# Side-chain replacements in a minibinder against an adenylate/guanylate cyclase domain

Target, an adenylate/guanylate cyclase domain-containing protein from Pseudomonadota: MQRALMRHLLNIYLGPSAGPKVLAGQIRRGTGEELTAVLWSSDLRGFTTRSDRLPGQQMVAILNALFDAQASAIHTHGGQILKFIGDGLLAIFPIDSPALVSDAAHNAMAAAMKGLEAVHRLVDDPSMLGEPALRIVVALHPGTVIYGNVGASDRLDFTVIGPAVNLVSRVETVGKALDEPIVVTDDFAQAYGGPLRSLGMHQFRGVANPRELFAPAAGLE

Starting binder, 93 residues: SDDDDEEDDALLEEFIAGFSPEEQEAAREVLKEFREELRKEGLDEIDENDMDAEDIFYDLTERIFKERGLEKLIPPMMIFYLKLKKAAEERRR

The predicted pose of the binder on its target:
């Protein structure tokens, strides 16, 4: 998983032909790089309860199908997966210039809609064996990712960090609490410009003022 | 604890050894204020899942470094935070 994540990061940053050079030890310790993107954070609803009930091998097969469905939607719309976090994942849709922020927001929303559809269809996947349909929550937020090598001098330990990563994770949690499959921030809403409905104001730890969250307008998708 | 603070100070000094004196002072101020802020929030140690500590460290780094025109060092300082977090996690084992 770490090598796959690093390959995705290197492809975003340097392209496929340059990635092997960075893996060969050209990333220096103690540096960090910034990337501006629409962040995607998603998670499976009810994972602990389902995991406690099912055989482990069945649960692993379900998670693989769940990740593959989301990955297909993300990649088709120009996104890239940064890492897998338990039963969830973190991805980005790069914003190559300020003029392209609306395009990235639209691509991320289209990916979220398609990903929800694909995950729903997994109810027919052989690994489900009659299990109730899988439900995910997807959170979207434009921001900056900081990533770099934090490992020992003789190995890479590549990771991602930053307030936008933390915020999109917290927004995802609110989406679960509100039973909303797609939740986006006020900053995403401004970039997106399309039809959205308000979910009200929400207070986040470490943020001085409440932030407004939004969901897709009903019936448009 | 005082022993944990000494370990974290040593980690910082190693990380910033190549920084200029002005940059080193900014980094030391960040770590000092971070400790004060954690104590105020009731967070005596960095938990591996504690996004609040990370946000506090980022906000302090951003303010202190921007005030001095050192914004380009904010990403490296966040890499230092990850080393600090890892050290705290290892102490809990």
């Amino acid at each position: 998983m770490q090598r796959a994540l690093m390959r995705h990061l290197l492809n975003i940053y340097l392209g496929p032909s340059a990635g092997p050079k960075v893996l060969a030890g050209q990333i220096r310790r103690g540096t960090g790089e910034e990337l501006t993107a629409v962040l995607w954070s998603s998670d499976l609803r009810g994972f602990t309860t389902r995991s406690d009930r099912l055989p482990g091998q069945q649960m692993v097969a379900i998670l693989n199908a769940l990740f593959d469905a989301q990955a297909s939607a993300i990649h088709t719309h120009g996104g890239q997966i940064l890492k897998f976090i338990g039963d969830g994942l973190l991805a980005i849709f790069p914003i190559d210039s300020p003029a392209l922020v609306s395009d990235a927001a639209h691509n991320a929303m289209a990916a979220a809609m398609k990903g929800l559809e694909a995950v729903h269809r997994l109810v027919d996947d052989p690994s489900m064996l009659g299990e109730p349909a899988l439900r995910i929550v997807v959170a979207l937020h434009p921001g900056t990712v900081i990533y770099g090598n934090v490992g020992a001098s003789d190995r890479l330990d590549f990771t991602v960090i930053g307030p936008a990563v933390n915020l999109v994770s917290r927004v995802e949690t609110v989406g679960k609490a509100l039973d909303e499959p797609i939740v986006v921030t006020d900053d995403f809403a401004q970039a997106y410009g399309g039809p959205l409905r308000s979910l009200g104001m929400h207070q986040f730890r470490g943020v001085a003022n409440p932030r407004e969250l939004f969901a897709p307008a009903a019936g448009l998708e | 604890s005082d022993d944990d603070d000494e370990e974290d100070d040593a980690l910082l000094e190693e990380f910033i050894a190549g920084f200029s004196p002005e940059e080193q002072e900014a980094a030391r101020e960040v770590l000092k204020e971070f400790r004060e802020e954690l104590r105020k929030e009731g967070l005596d140690e960095i938990d591996e899942n504690d996004m609040d500590a990370e946000d506090i460290f980022y906000d302090l780094t951003e303010r202190i470094f921007k005030e001095r025109g050192l914004e380009k060092l904010i990403p490296p300082m966040m890499i230092f935070y990850l080393k600090l977090k890892k050290a705290a996690e290892e102490r809990r084992r």

The site spanned a target helix bearing Pro163, Asn166 and Arg170, a neighbouring loop with Arg205, and a strand surface of glycines, Ile146 and Ile161 beside Val150. In the starting model, the binder's third helix supplied most polar contacts, while its fourth laid mainly hydrophobic side chains across the strands. All structures and outcomes here were computed, and none came from an experiment.

Each variant was built on, and compared with, the best design up to that point, called the current lead.

## 1. Binder positions 54, 58 and 76

Changing Glu54 to Asn, Tyr58 to Trp and Pro76 to Tyr gave a variant that ranked far worse. No reliable binding arrangement emerged. Glu54 had hydrogen-bonded to target Asn166 and the Gly162 backbone, Tyr58 had rested on target Pro163, and Pro76 had grazed target Gly30 and Gly32. Shorter reach at 54 or added bulk at the other positions may have been responsible.

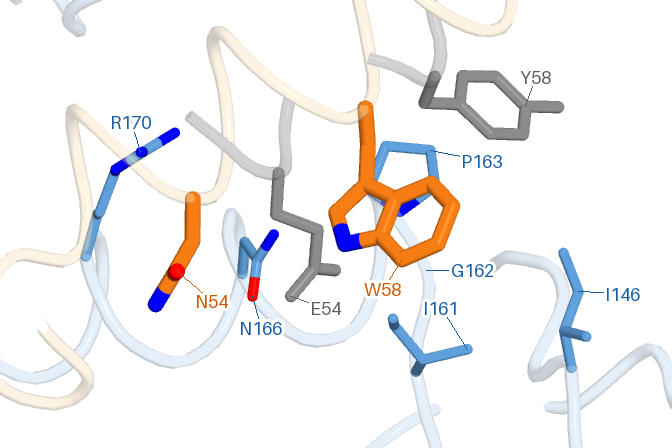
Tyr58 to Trp and Glu54 to Asn, overlaid on the earlier pose near target Ile161, Pro163 and Asn166, with old side chains gray, new ones orange and target residues blue. These views use one predicted model apiece and draw its polar contacts as dashes; the text goes by what most predictions agree on, which may be fewer bonds.

## 2. Binder positions 55 and 82

With Asp55 to Asn and Leu82 to Pro, the predicted effect was strongly negative. The model could not place the binder with confidence. Asn lacks the charge with which Asp55 had paired with target Arg170. Proline may also have distorted the fourth helix, where Leu82 had met target Val150 and Ile161.

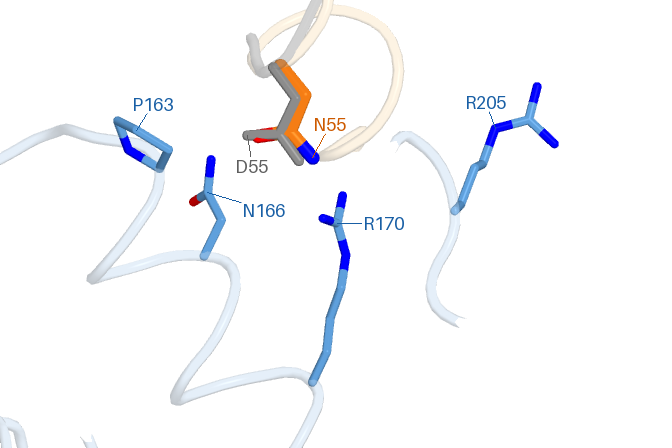
Asp55 to Asn, overlaid on the earlier pose near target Asn166 and Arg170.

## 3. Binder positions 51 and 58

The replacements Met51 to Ser and Tyr58 to Val badly underperformed in silico. The complex was too uncertain for contacts to be assigned. Both side chains shrank, plausibly removing the packing of Met51 against target Asn166 and Arg170, and of Tyr58 against target Pro163.

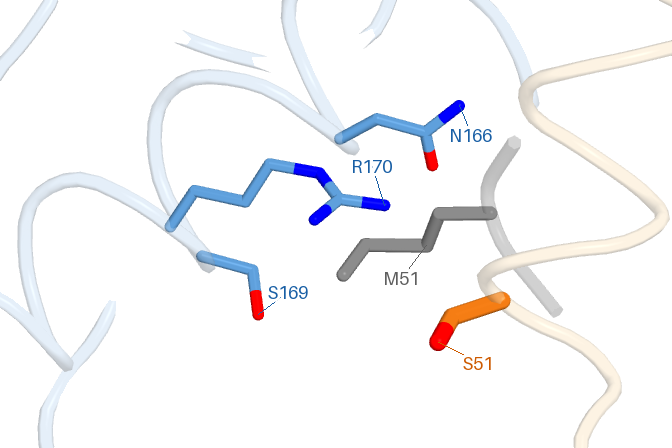
Met51 to Ser beside target Asn166, Ser169 and Arg170.

## 4. Binder positions 15, 79 and 83

A variant combining Phe15 to Arg, Ile79 to Met and Lys83 to Leu was predicted to bind better and became the current lead. Met79 retained Ile79's contacts with target Gly30, Gly32 and Gly148, but not Thr31 or Val150. Position 83 remained peripheral, its light touch moving from target Val150 and Gly151 to Ala152. Whereas Phe15 had brushed target Gly30, Arg15 lay near the like-charged target Arg29. These contacts did not explain the gain.

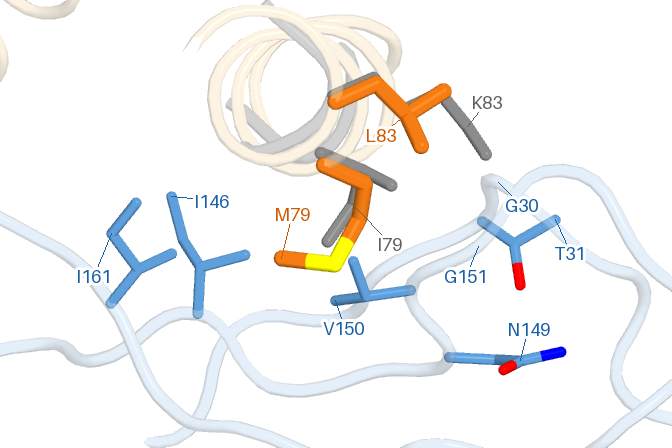
Ile79 to Met and Lys83 to Leu near target Gly30, Thr31 and Val150.

## 5. Binder positions 15, 79 and 83 revisited

Arg15 to Thr, Met79 to Pro and Leu83 to Met together ranked far worse. No dependable pose was found. Proline cannot donate a helical backbone hydrogen bond, so it may have disturbed the fourth helix as well as removing Met79's cover of the target glycines.

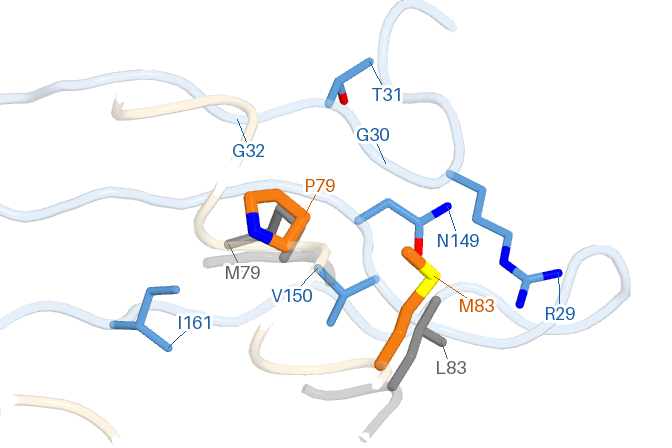
Met79 to Pro and Leu83 to Met near target Gly30, Gly32 and Val150.

## 6. Binder positions 75 and 82

After Pro75 to Lys and Leu82 to Phe, the design was far inferior by the score. Its placement on the target was unresolved. Pro75 had fitted against target Gly32, Glu34 and Ile146, where a long charged chain may have sat poorly. Phe82 may have crowded target Val150 and Ile161.

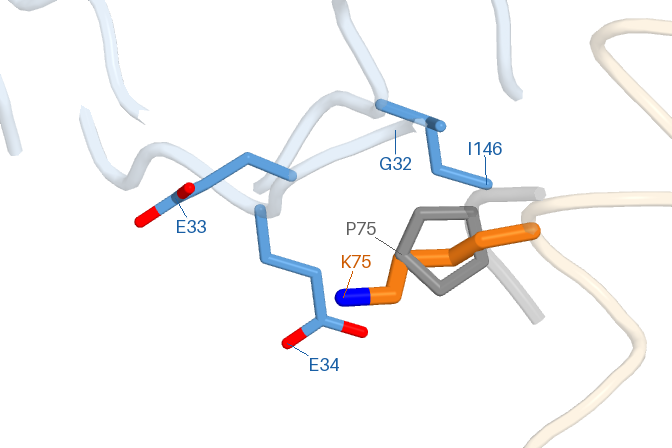
Pro75 to Lys beside target Gly32, Glu34 and Ile146.

## 7. Binder positions 74 and 82

The pairing of Ile74 to Phe with Leu82 to Ile was predicted to bind worse. Phe74 pressed on target Ile146, which Ile74 had only skimmed, and Ile82 still met target Val150 and Ile161. However, the binder shifted. Tyr58 gained contact with target Gly162, but Glu54 lost its hydrogen bond there and Pro75 left target Glu34. The displacement may have cost more than the new packing returned.

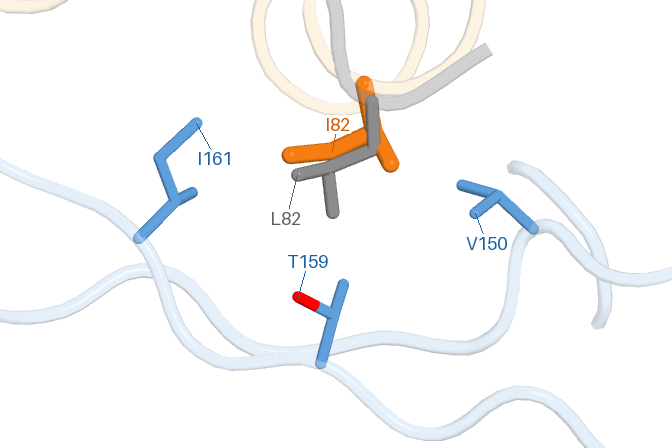
Leu82 to Ile near target Val150, Thr159 and Ile161.

## 8. Binder positions 14, 55 and 82

Replacing Glu14 with Gln, Asp55 with Glu and Leu82 with Glu had a strongly negative predicted effect. No convincing complex formed in the model. Glu14 had made no stable target contact. Glu55 kept its charge but was perhaps too long to engage target Asn166 and Arg170, while Glu82 brought charge to a position facing hydrophobic side chains.

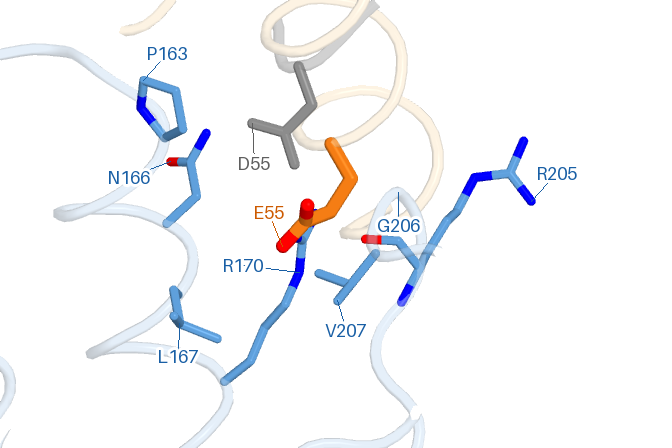
Asp55 to Glu, overlaid on the earlier pose near target Asn166, Arg170 and Arg205.

## 9. Binder positions 43 and 82

Leu43 to Ile and Leu82 to Ala jointly outperformed the current lead in silico and were carried forward. Loop residue 43 had no lasting target contact in either form. Ala82 kept target Val150 but gave up Ile161, and a backbone hydrogen bond appeared between Met51 and target Arg170. A small, helix-favoring residue may have let the binder settle better, although its contribution was not isolated.

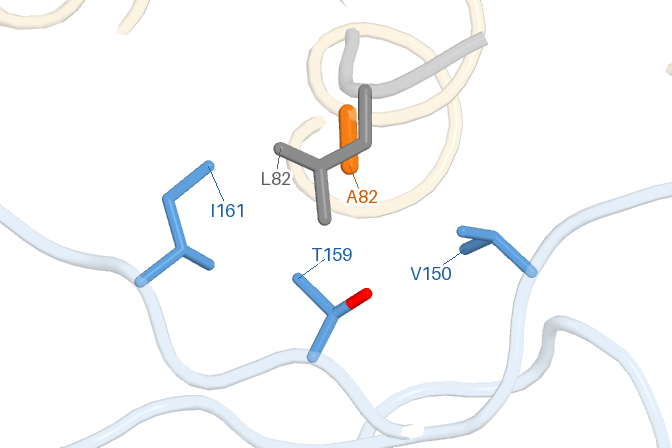
Leu82 to Ala near target Val150, Thr159 and Ile161.

## 10. Binder positions 58 and 83

The variant carrying Tyr58 to Met and Leu83 to Val was predicted to bind much worse. Met58 reached target Ile161 and Gly162 in addition to Pro163, and Val83 met target Val150, where Leu83 had only brushed Gly151. Yet the binder moved, Glu54 lost its hydrogen bond to target Gly162, and Met78 left target Ile161. Extra local contacts apparently did not compensate for the altered seating.

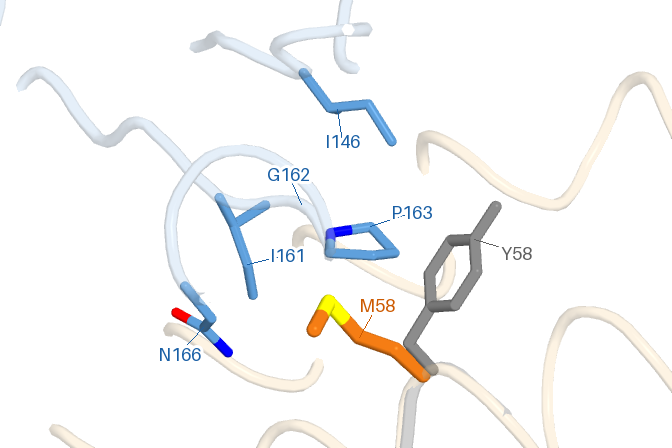
Tyr58 to Met near target Ile161, Gly162 and Pro163.

## 11. Binder positions 78 and 81

With Met78 to Tyr and Tyr81 to Leu, the design ranked better and became the current lead. Tyr78 kept target Ile146 and exchanged Ile161 for Pro163, while Leu81 preserved the contact with target Ile161. Tyr58 now packed against target Ile161 and Gly162 and hydrogen-bonded to the latter's backbone. Glu54 lost both these partners, and Pro75 left target Gly32. Relocating the aromatic ring may have improved the fit around target Pro163.

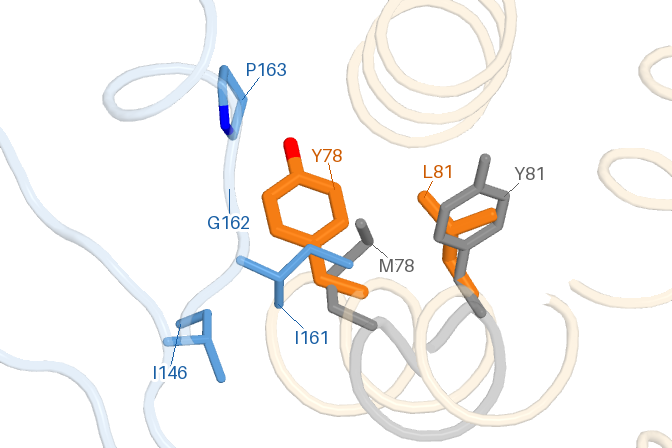
Met78 to Tyr and Tyr81 to Leu near target Ile146, Ile161 and Pro163.

## 12. Binder positions 46 and 50

For Ile46 to Leu and Asp50 to Ser, the predicted effect was essentially neutral, and the current lead was retained. Neither loop position engaged the target consistently, before or after. A contact between Asp59 and target Gly206 disappeared at no evident cost.

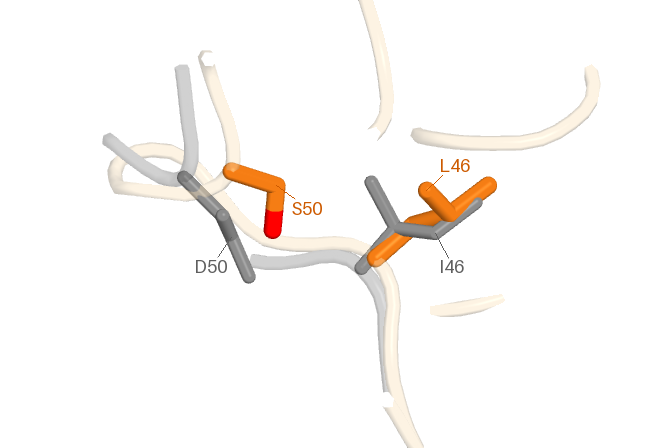
Ile46 to Leu and Asp50 to Ser, with no target residue near enough to draw.

## 13. Binder positions 41 and 75

Introducing Glu41 to Arg and Pro75 to Glu made the design inferior by the score. Glu41's salt bridge with target Arg205 became a meeting of positive charges. Glu75 still touched target Ile146 but set a negative charge beside target Glu34. Repulsion probably contributed, and Met51's hydrogen bond to target Arg170 and Asp59's contact with target Gly206 were also lost.

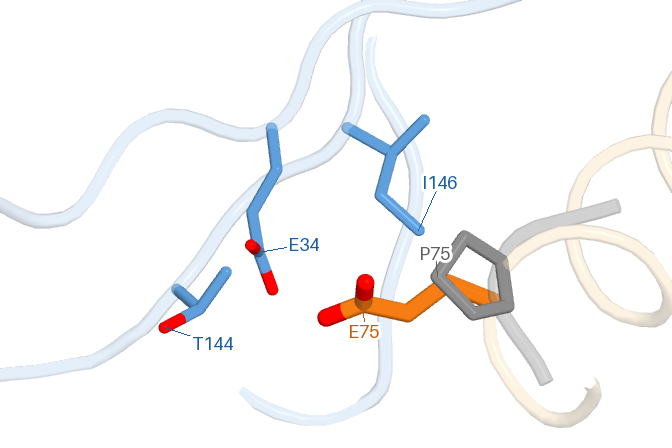
Pro75 to Glu beside target Glu34, Thr144 and Ile146.

## 14. Binder positions 41 and 58

Glu41 to Leu, combined with Tyr58 to Asn, underperformed in silico by a wide margin. The binder's position could not be established. Leucine cannot form a salt bridge with target Arg205, and Asn was probably too small to replace Tyr58 across target Ile161, Gly162 and Pro163.

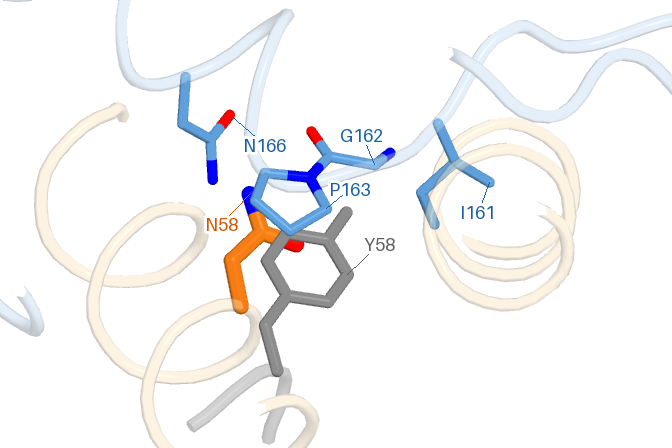
Tyr58 to Asn, overlaid on the earlier pose near target Ile161, Gly162 and Pro163.

## 15. Binder positions 52 and 82

Changing Asp52 to Glu and Ala82 to Thr yielded a variant that ranked worse. Asp52 had bridged target Arg170 and Arg205, whereas Glu52 paired only with Arg205. Thr82 pressed on target Val150, by then only lightly touched by Ala82. Tyr58 and Leu81 lost target Ile161 as Met79 gained it, and Asp55 replaced Asp59 at target Gly206. The missing salt bridge or this repacking could account for the decline.

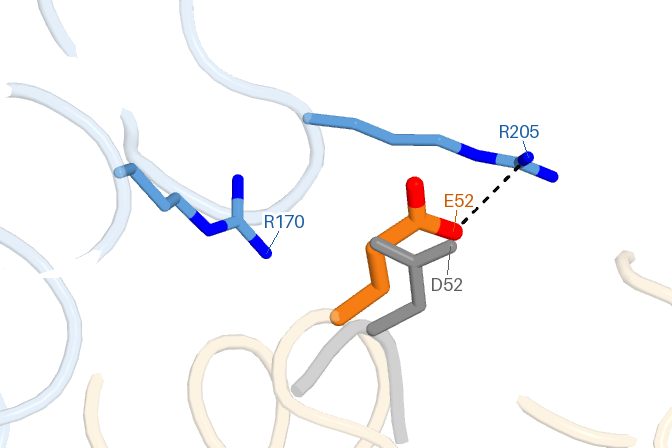
Asp52 to Glu beside target Arg170 and Arg205.

## What the predictions favored

Variant 11 was the best overall and ranked far better than the start, with a confidently modelled interface. It carried Arg15, Ile43, Tyr78, Met79, Leu81, Ala82 and Leu83.

Final binder: SDDDDEEDDALLEERIAGFSPEEQEAAREVLKEFREELRKEGIDEIDENDMDAEDIFYDLTERIFKERGLEKLIPPMYMFLALLKKAAEERRR

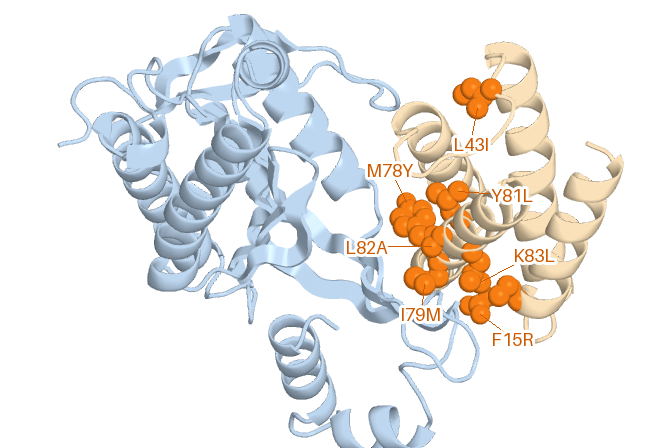
The final complex, with the target pale blue, the binder pale orange and side chains differing from the start as orange spheres.

Because replacements always came in groups, individual preferences remained inferences. On the polar side, the predictions favored acidic binder residues facing the target arginines: Glu41 at Arg205, Asp55 at Arg170 and Asp52 between both. Glu54 and Asp55 hydrogen-bonded to target Asn166, with Met51 packed alongside. Elsewhere in the final model, Arg15 bonded to the target Gly30 backbone and Lys86 paired with target Asp157.

On the hydrophobic side, the predictions favored tyrosines at binder positions 58 and 78 around target Pro163, compact Pro75 at target Ile146, Met79 over the target glycines, Leu81 on target Ile161, Leu83 on target Val150 and a small alanine at 82. They disfavored variants that replaced Tyr58, lengthened or neutralized the interface aspartates, placed charge at 75 or 82, or put proline at 79 or 82 within the fourth helix.